Side-chain substitutions in a minibinder against a NifU family protein

Our target was the SUF system FeS assembly protein, NifU family, from Cyanophyceae.

The target sequence: MNRQQQLILDHYKQPHHRGRTALVHRSHQGRTPYCGDIINLTIQLNASEEIIEDLQFEGNGCVICLASADLMAEAVRGKRVHEALQMVEQFRQMMQGQGKFPDYPQELAKLNSLQTITHPLRIKCANLAWYTLKAALSQPLADR

The starting binder: SDAETDRIIKELLSLLASNVPLAESERRANALRARAKKQPPPSEKMRVIEKLLSDIKKFIAVVAAMQ

Predicted complex (target, then binder):
């Protein structure tokens, strides 16, 4: 099994960001229209709502969908909200064959493992968590 | 064997990720399932194999319904 395949499998088998955040400032549920994949995302922001302090996911889906969600959470944790939104667009472009993430730091480099996914409907599985993130970050704050 | 089990998992994941025609995907998934049944792996690895097979079968059904 090559390194990129092993990264995908590891993030499916032993996710580090599966659950709910301690505080929920933003949340959203994403669904695929055909495969029945469901991602529920919770996000904890700092006081100024500029930094993602934590994000966690729950849900059901294929190996690709669930691995992508964990890889995403690892990559955007600690980033500014606007940086995370830029990463959503960067990921979309990479899945369409345009560009890649830097080889450093490791959490960005690991996103490149998803370039091995070429089937158009599997690309939708990989994108689900990222579109769910965009939707969550575009919503008003939940109750404090 | 552990080496054979890892090859089966690698091939199933590759099959799930790639743009392979439906008939070939189904044939290869069935062959890989048969190989796993011949010498069943430990339960943890068998659960991974069954998950990948389930994902592939669901995907084949979705794509077939769209045609």
């Amino acid at each position: 099994m090559n390194r990129q395949q092993q990264l995908i499998l590891d993030h499916y088998k032993q996710p580090h960001h599966r659950g709910r955040t301690a505080l929920v400032h933003r949340s959203h549920q994403g669904r695929t229209p055909y495969c029945g994949d469901i991602i529920n995302l919770t996000i904890q922001l700092n006081a100024s709502e500029e930094i993602i302090e934590d994000l966690q996911f729950e849900g059901n889906g294929c190996v690709i969908c669930l691995a992508s969600a964990d890889l995403m959470a690892e990559a955007v944790r600690g980033k500014r909200v606007h940086e995370a939104l830029q990463m959503v667009e960067q990921f979309r472009q990479m899945m369409q064959g345009q560009g890649k993430f830097p080889d450093y730091p490791q959490e960005l480099a690991k996103l490149n493992s998803l370039q091995t996914i070429t089937h158009p409907l599997r690309i939708k599985c990989a994108n689900l968590a990222w579109y769910t993130l965009k939707a969550a970050l575009s919503q008003p704050l939940a109750d404090r | 064997s552990d080496a054979e089990t890892d090859r089966i998992i690698k091939e199933l994941l590759s099959l799930l990720a790639s743009n392979v025609p439906l008939a070939e995907s189904e044939r290869r998934a069935n062959a890989l399932r048969a190989r796993a049944k011949k010498q069943p792996p430990p339960s943890e690895k068998m659960r991974v194999i069954e998950k990948l097979l389930s994902d592939i079968k669901k995907f084949i059904a979705v794509v077939a319904a769209m045609q």

Every structure here was computed, and every outcome came from comparing predicted interfaces, with nothing measured.

The first step made two substitutions in the binder, N19K and A29Y. Asn19, in a loop, lay against the target's His119 and made a backbone hydrogen bond to Thr118, while Ala29, in helix 2, had no steady contact. Under this pair, the interface was predicted to become stronger, and both were carried forward. Lys19 now rested on the target's Pro120, and the binder's Lys10 and Ser14 gained hydrogen bonds to target Gln5. Tyr29 found no steady partner, and neither substitution could take the credit alone.

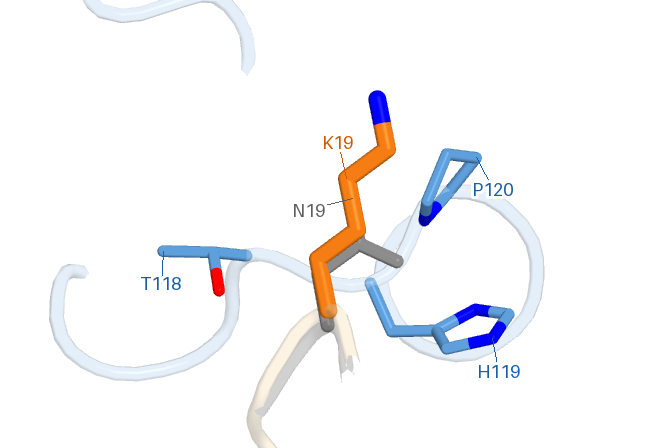
N19K, with the old side chain in gray, the new one in orange, and target residues Thr118, His119 and Pro120 in blue. Here and below, any dashes link polar atoms that lie close in one sampled model; only those that persist from model to model count as bonds in the text.

Next came L16E in helix 1, where the binder's Leu16 sat against the target's Ile64 and Arg122. This variant's affinity was estimated to be lower than that of the best design so far. Yet the glutamate kept both neighbours and added a salt bridge and a backbone hydrogen bond to Arg122. Burying a charge beside an isoleucine probably cost more than those bonds repaid.

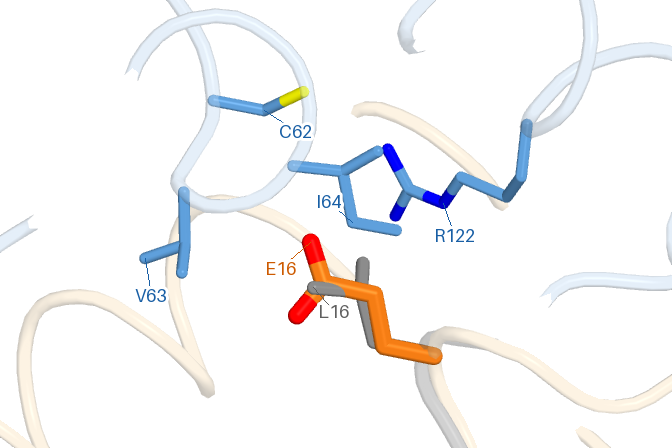
L16E beside target residues Ile64 and Arg122.

Then we had S18L, at a loop serine that only grazed the target's Thr118 and His119. The variant showed essentially unchanged binding in the prediction, so serine stayed. Leucine brushed the same residues and target Thr116, apparently too lightly to bury much of its greasy surface.

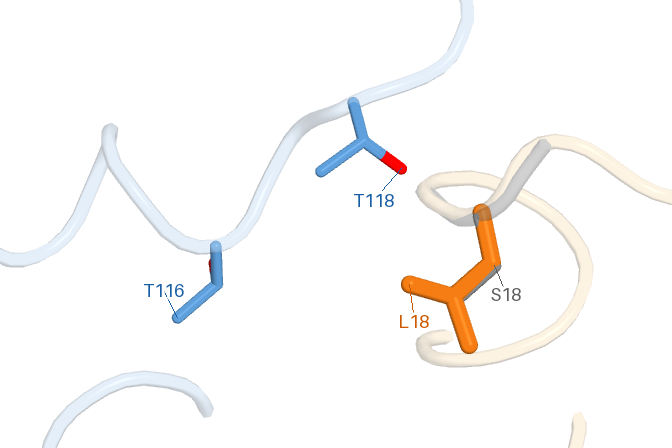
S18L near target residues Thr116 and Thr118.

The following step paired K19H with V48W. The binder's Lys19 touched target Pro120, and Val48, in helix 3, touched target Lys13. Carrying both, the binder was expected to be far weaker than the best design so far. His19 met the target's His119 and Pro120, Trp48 stayed on Lys13, and the binder's Ser14 lost its bond to Gln5. The bulky tryptophan may have fitted poorly, but the contacts did not explain so large a drop.

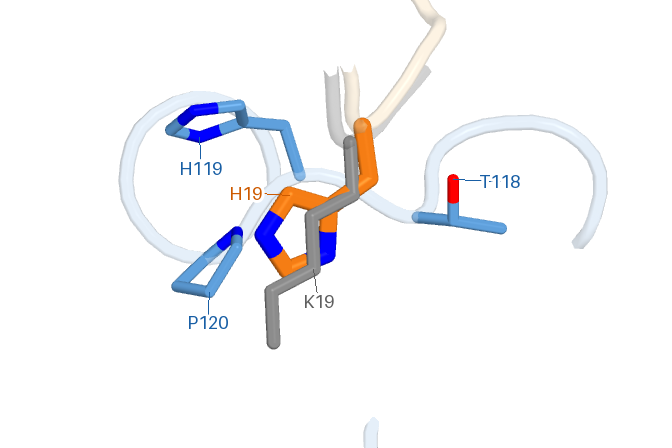
K19H with target residues Thr118, His119 and Pro120.

L16F and D55N were then tried together. Leu16 lay against the target's Ile64 and Arg122, while Asp55, in helix 3, touched target Cys62 and hydrogen-bonded to the backbone of target Val63. Under these substitutions, the modelled interface became far weaker. Both new residues kept those contacts, and Phe16 also reached Cys62, but the binder lost its bonds to Gln5 and its contact with Pro120. Perhaps the ring shifted helix 1, or neutral asparagine held the target's backbone less well than aspartate.

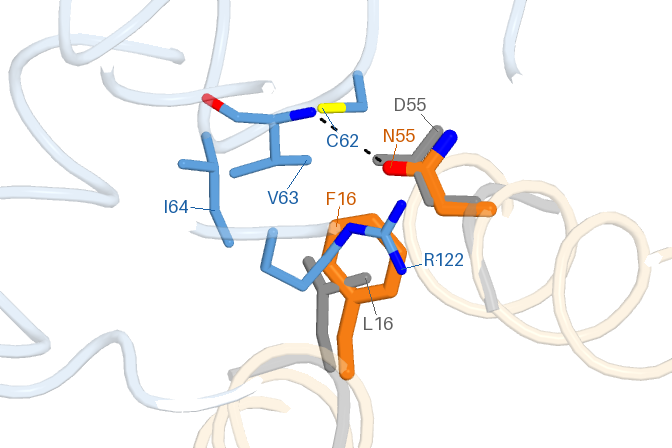
L16F and D55N among target residues Cys62, Val63, Ile64 and Arg122.

Next were L16M and L52R. Leu16 still contacted the target's Ile64 and Arg122, and Leu52, in helix 3, leaned on the target's Val63. The estimated affinity fell far below that of the best design so far. The binder could not be placed reliably, so we had no new contacts to read. Arginine facing a nonpolar valine was a plausible cause, although methionine may have contributed.

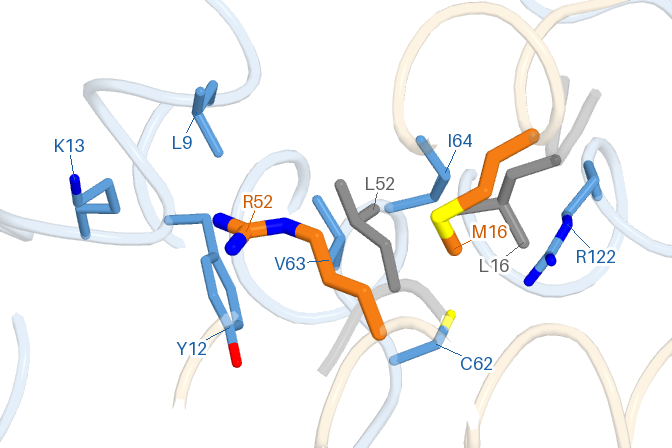
L16M and L52R, with target residues including Val63, Ile64 and Arg122.

That brought us to K51Y in helix 3. The binder's Lys51 lay along the target's Tyr12, Cys62 and Val63 and hydrogen-bonded to the backbone of Gly61. The variant showed much poorer predicted binding. Tyrosine kept these contacts except Cys62. Elsewhere in the binder, Ser14 lost its bond to Gln5, and Asp55 traded its bond to the target's Val63 backbone for a salt bridge with Arg122. The stiff ring may have disturbed an arrangement that flexible lysine allowed.

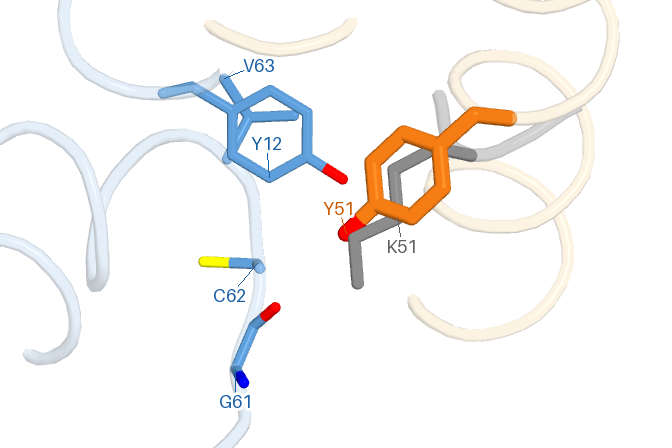
K51Y with target residues Tyr12, Gly61, Cys62 and Val63.

Back in helix 1, K10S replaced a lysine that touched the target's Met1 and bonded through its backbone to Gln5. Carrying K10S, the binder was predicted to be stronger than the best design so far, and serine was kept alongside Lys19 and Tyr29. Ser10 preserved both contacts and added a side-chain hydrogen bond to Gln5, while the binder's Asp55 gained a backbone bond to target Arg122. The short side chain probably put its hydroxyl within easy reach of the glutamine's amide.

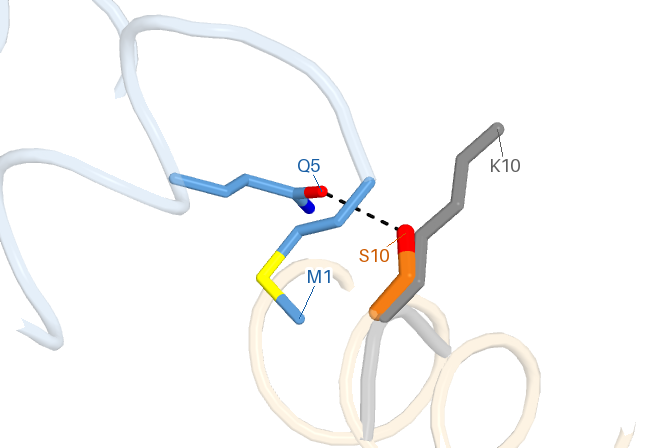
K10S beside target residues Met1 and Gln5.

K19N then restored the starting residue to the binder's loop, where lysine had been touching target Pro120. The predicted interface became neither clearly stronger nor weaker, and Lys19 stayed. Asparagine returned to the target's Thr118 and His119, with a backbone bond to Thr118, apparently an even trade. This also cautioned against crediting lysine alone for the first step's gain.

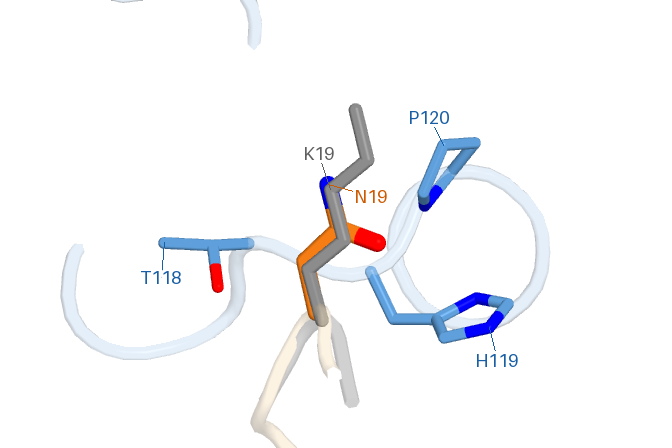
K19N with target residues Thr118, His119 and Pro120.

The next step combined L13H and V63S. Leu13, in helix 1, nestled against the target's Gln5 and Leu9, and the binder's own Val63, in helix 3, just skimmed target Leu121. Affinity was estimated to be far lower than for the best design so far. No dependable bound arrangement emerged. Since Leu13 had been the more engaged residue, losing its nonpolar packing seemed the likelier cause, though it was not tested alone.

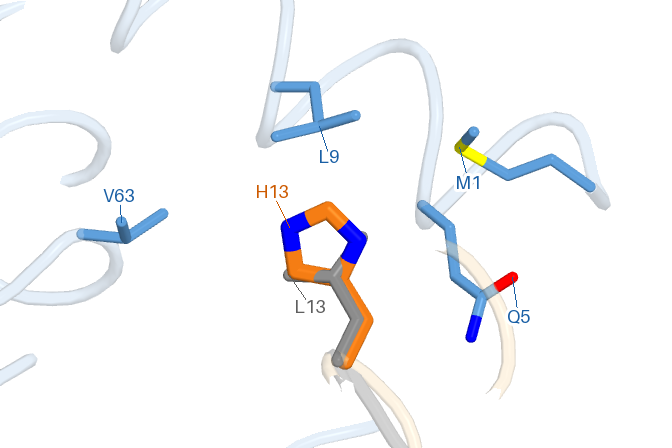
L13H, superimposed on the earlier design's pose, with target residues Met1, Gln5, Leu9 and Val63.

L13W came with D55W. Leu13 touched the target's Gln5 and Leu9, while Asp55 touched target Cys62 and hydrogen-bonded with target Val63 and Arg122. This variant showed far poorer computed binding. Its position on the target was again uncertain. Either tryptophan could have crowded the interface, and Trp55 could not have accepted a backbone hydrogen bond as the carboxylate did.

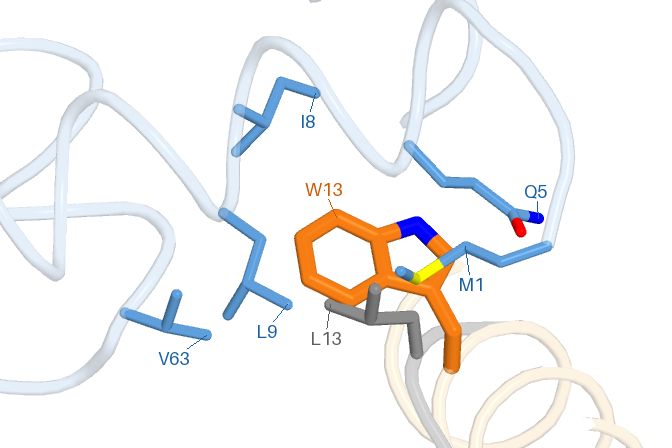
L13W, with target residues including Gln5, Ile8 and Leu9.

We then came to S14N and F59Q. Ser14, in helix 1, hydrogen-bonded to target Gln5, and Phe59, in helix 3, lay against the target's His119, Leu121 and Arg122. Carrying both, the binder was expected to hold more tightly than the best design so far, and both were carried forward. Asn14 only brushed Gln5, but Gln59 touched and hydrogen-bonded to His119 and Arg122. The binder's Val62 picked up Leu121, while Leu16 lost a backbone bond to Arg122. An amide plausibly suited histidine and arginine better than the ring had, although its effect was not isolated.

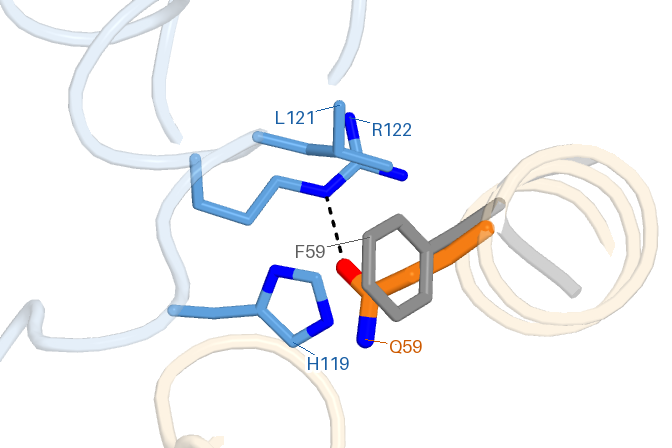
F59Q with target residues His119, Leu121 and Arg122.

On that background came S18Y and K51M. Ser18 lightly touched the target's Thr118 and His119, and Lys51 contacted the target's Tyr12, Cys62, Val63 and Gly61 backbone. Under this pair, the interface was predicted to weaken. Tyr18 remained peripheral, while Met51 kept Tyr12 and Val63 but lost Cys62 and the Gly61 bond. As position 18 had tolerated leucine, the missing lysine amino group was the more likely explanation.

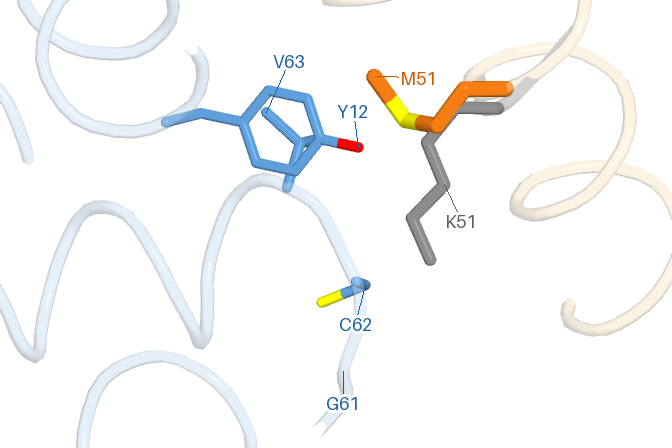
K51M beside target residues Tyr12, Gly61, Cys62 and Val63.

Q59R and V62G followed, both in helix 3. Gln59 hydrogen-bonded to the target's His119 and Arg122, and Val62 rested against the target's Tyr34 and Leu121. The variant's estimated affinity was below that of the best design so far. Arg59 kept its neighbours without the hydrogen bonds, and Gly62 made no lasting contact. A positive charge beside Arg122, lost packing, or glycine's tendency to loosen helices could each have mattered.

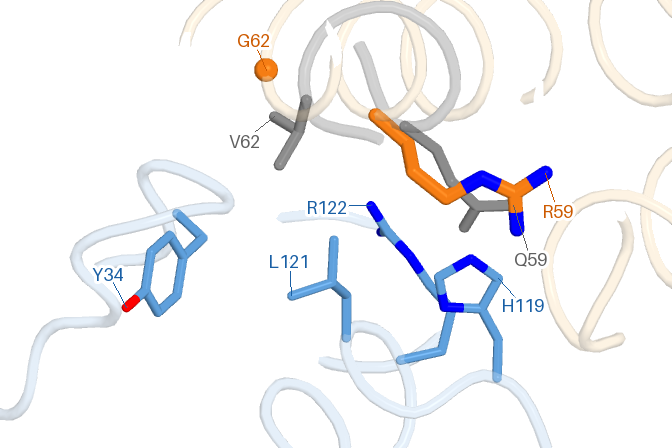
Q59R and V62G with target residues Tyr34, His119, Leu121 and Arg122.

In helix 1, I9M and L13R replaced residues touching the target's Met1 and Gln5, respectively. The variant showed far poorer binding in the model, and no trustworthy placement was found. Every replacement of Leu13 had now accompanied a large drop, suggesting a need for a medium-sized nonpolar side chain, though each had come with another substitution.

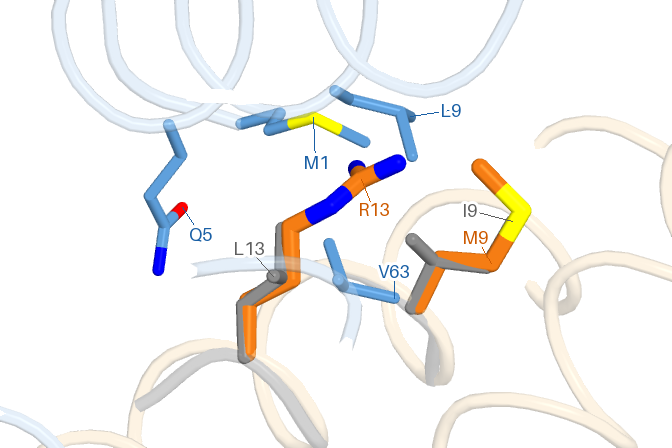
L13R and I9M, overlaid on the earlier design's pose, with target residues Met1, Gln5, Leu9 and Val63.

Another step joined S1N with K19L. Ser1, at the binder's tip, had no steady partner, while Lys19 touched target Pro120 and, in this design, bonded through its backbone to Thr118. Carrying these, the binder was predicted to be about as strong as the best design so far, and neither was kept. Asn1 stayed unengaged, and Leu19 retained Pro120 without the bond, suggesting that lysine's charge mattered little there.

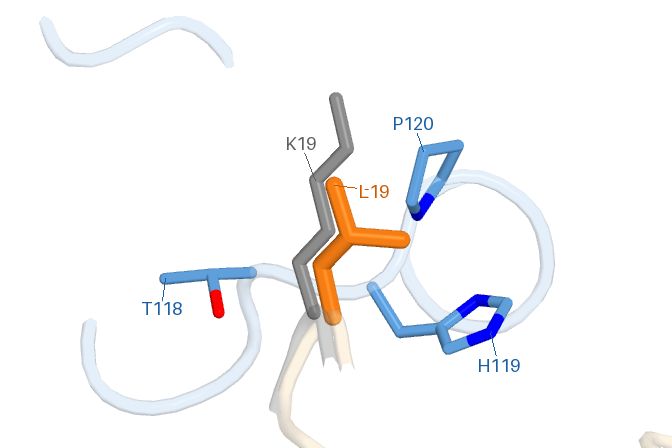
K19L near target residues Thr118, His119 and Pro120.

L52K and Q59M changed helix 3, where Leu52 touched the target's Val63 and Gln59 bonded to the target's His119 and Arg122. Under these substitutions, the computed interface became far weaker, and the binder could not be positioned with confidence. Lysine, like arginine earlier, would have brought a charge to a nonpolar contact, while methionine lacked glutamine's hydrogen-bonding amide. Either could have been responsible.

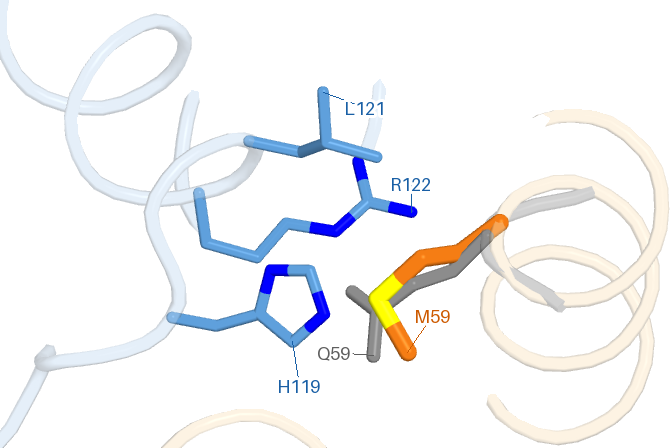
Q59M, placed on the earlier design's pose, with target residues His119, Leu121 and Arg122.

The best design overall therefore carried K10S, S14N, N19K, A29Y and F59Q. It ranked far above the start in the predictions, and its interface was confidently modelled.

Its sequence: SDAETDRIISELLNLLASKVPLAESERRYNALRARAKKQPPPSEKMRVIEKLLSDIKKQIAVVAAMQ

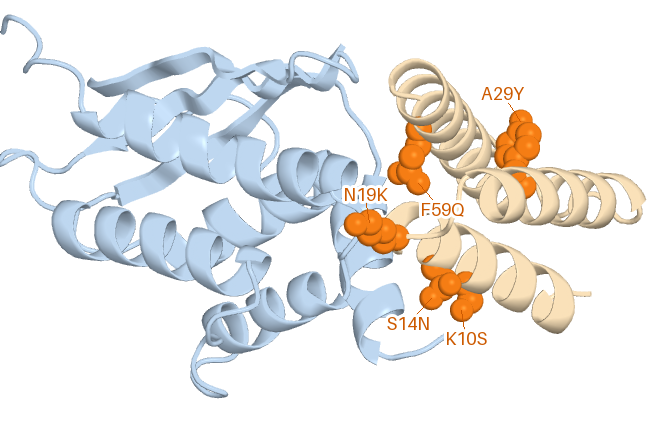
The whole final complex, with the target in pale blue, the binder in pale orange, and side chains that differ from the start as orange spheres.

So what did this target want from a binder? In helix 1, the predictions favored a small hydrogen-bonding serine at position 10 and leucine at 13, both facing target Gln5, and leucine at 16 against target Ile64 and Arg122. The binder's Ala17, never varied, bonded backbone to backbone with target Thr118 and His119. The adjoining loop was more forgiving, accepting leucine at 18 and lysine, asparagine or leucine at 19.

In helix 3, the predictions favored Lys51 and Asp55, whose polar ends reached the target's backbone at Gly61 and Val63, and nonpolar Leu52 against that same valine. They also favored glutamine at 59 for target His119 and Arg122, and compact valines at 48, against target Lys13, and at 62, against target Tyr34 and Leu121. Many of these preferences rested on paired substitutions. With that caution, the predictions argued against charges at binder positions 13, 16 and 52, large rings at 13, 16, 48, 51 and 55, glycine at 62, and giving up the hydrogen bonds at 51 and 59.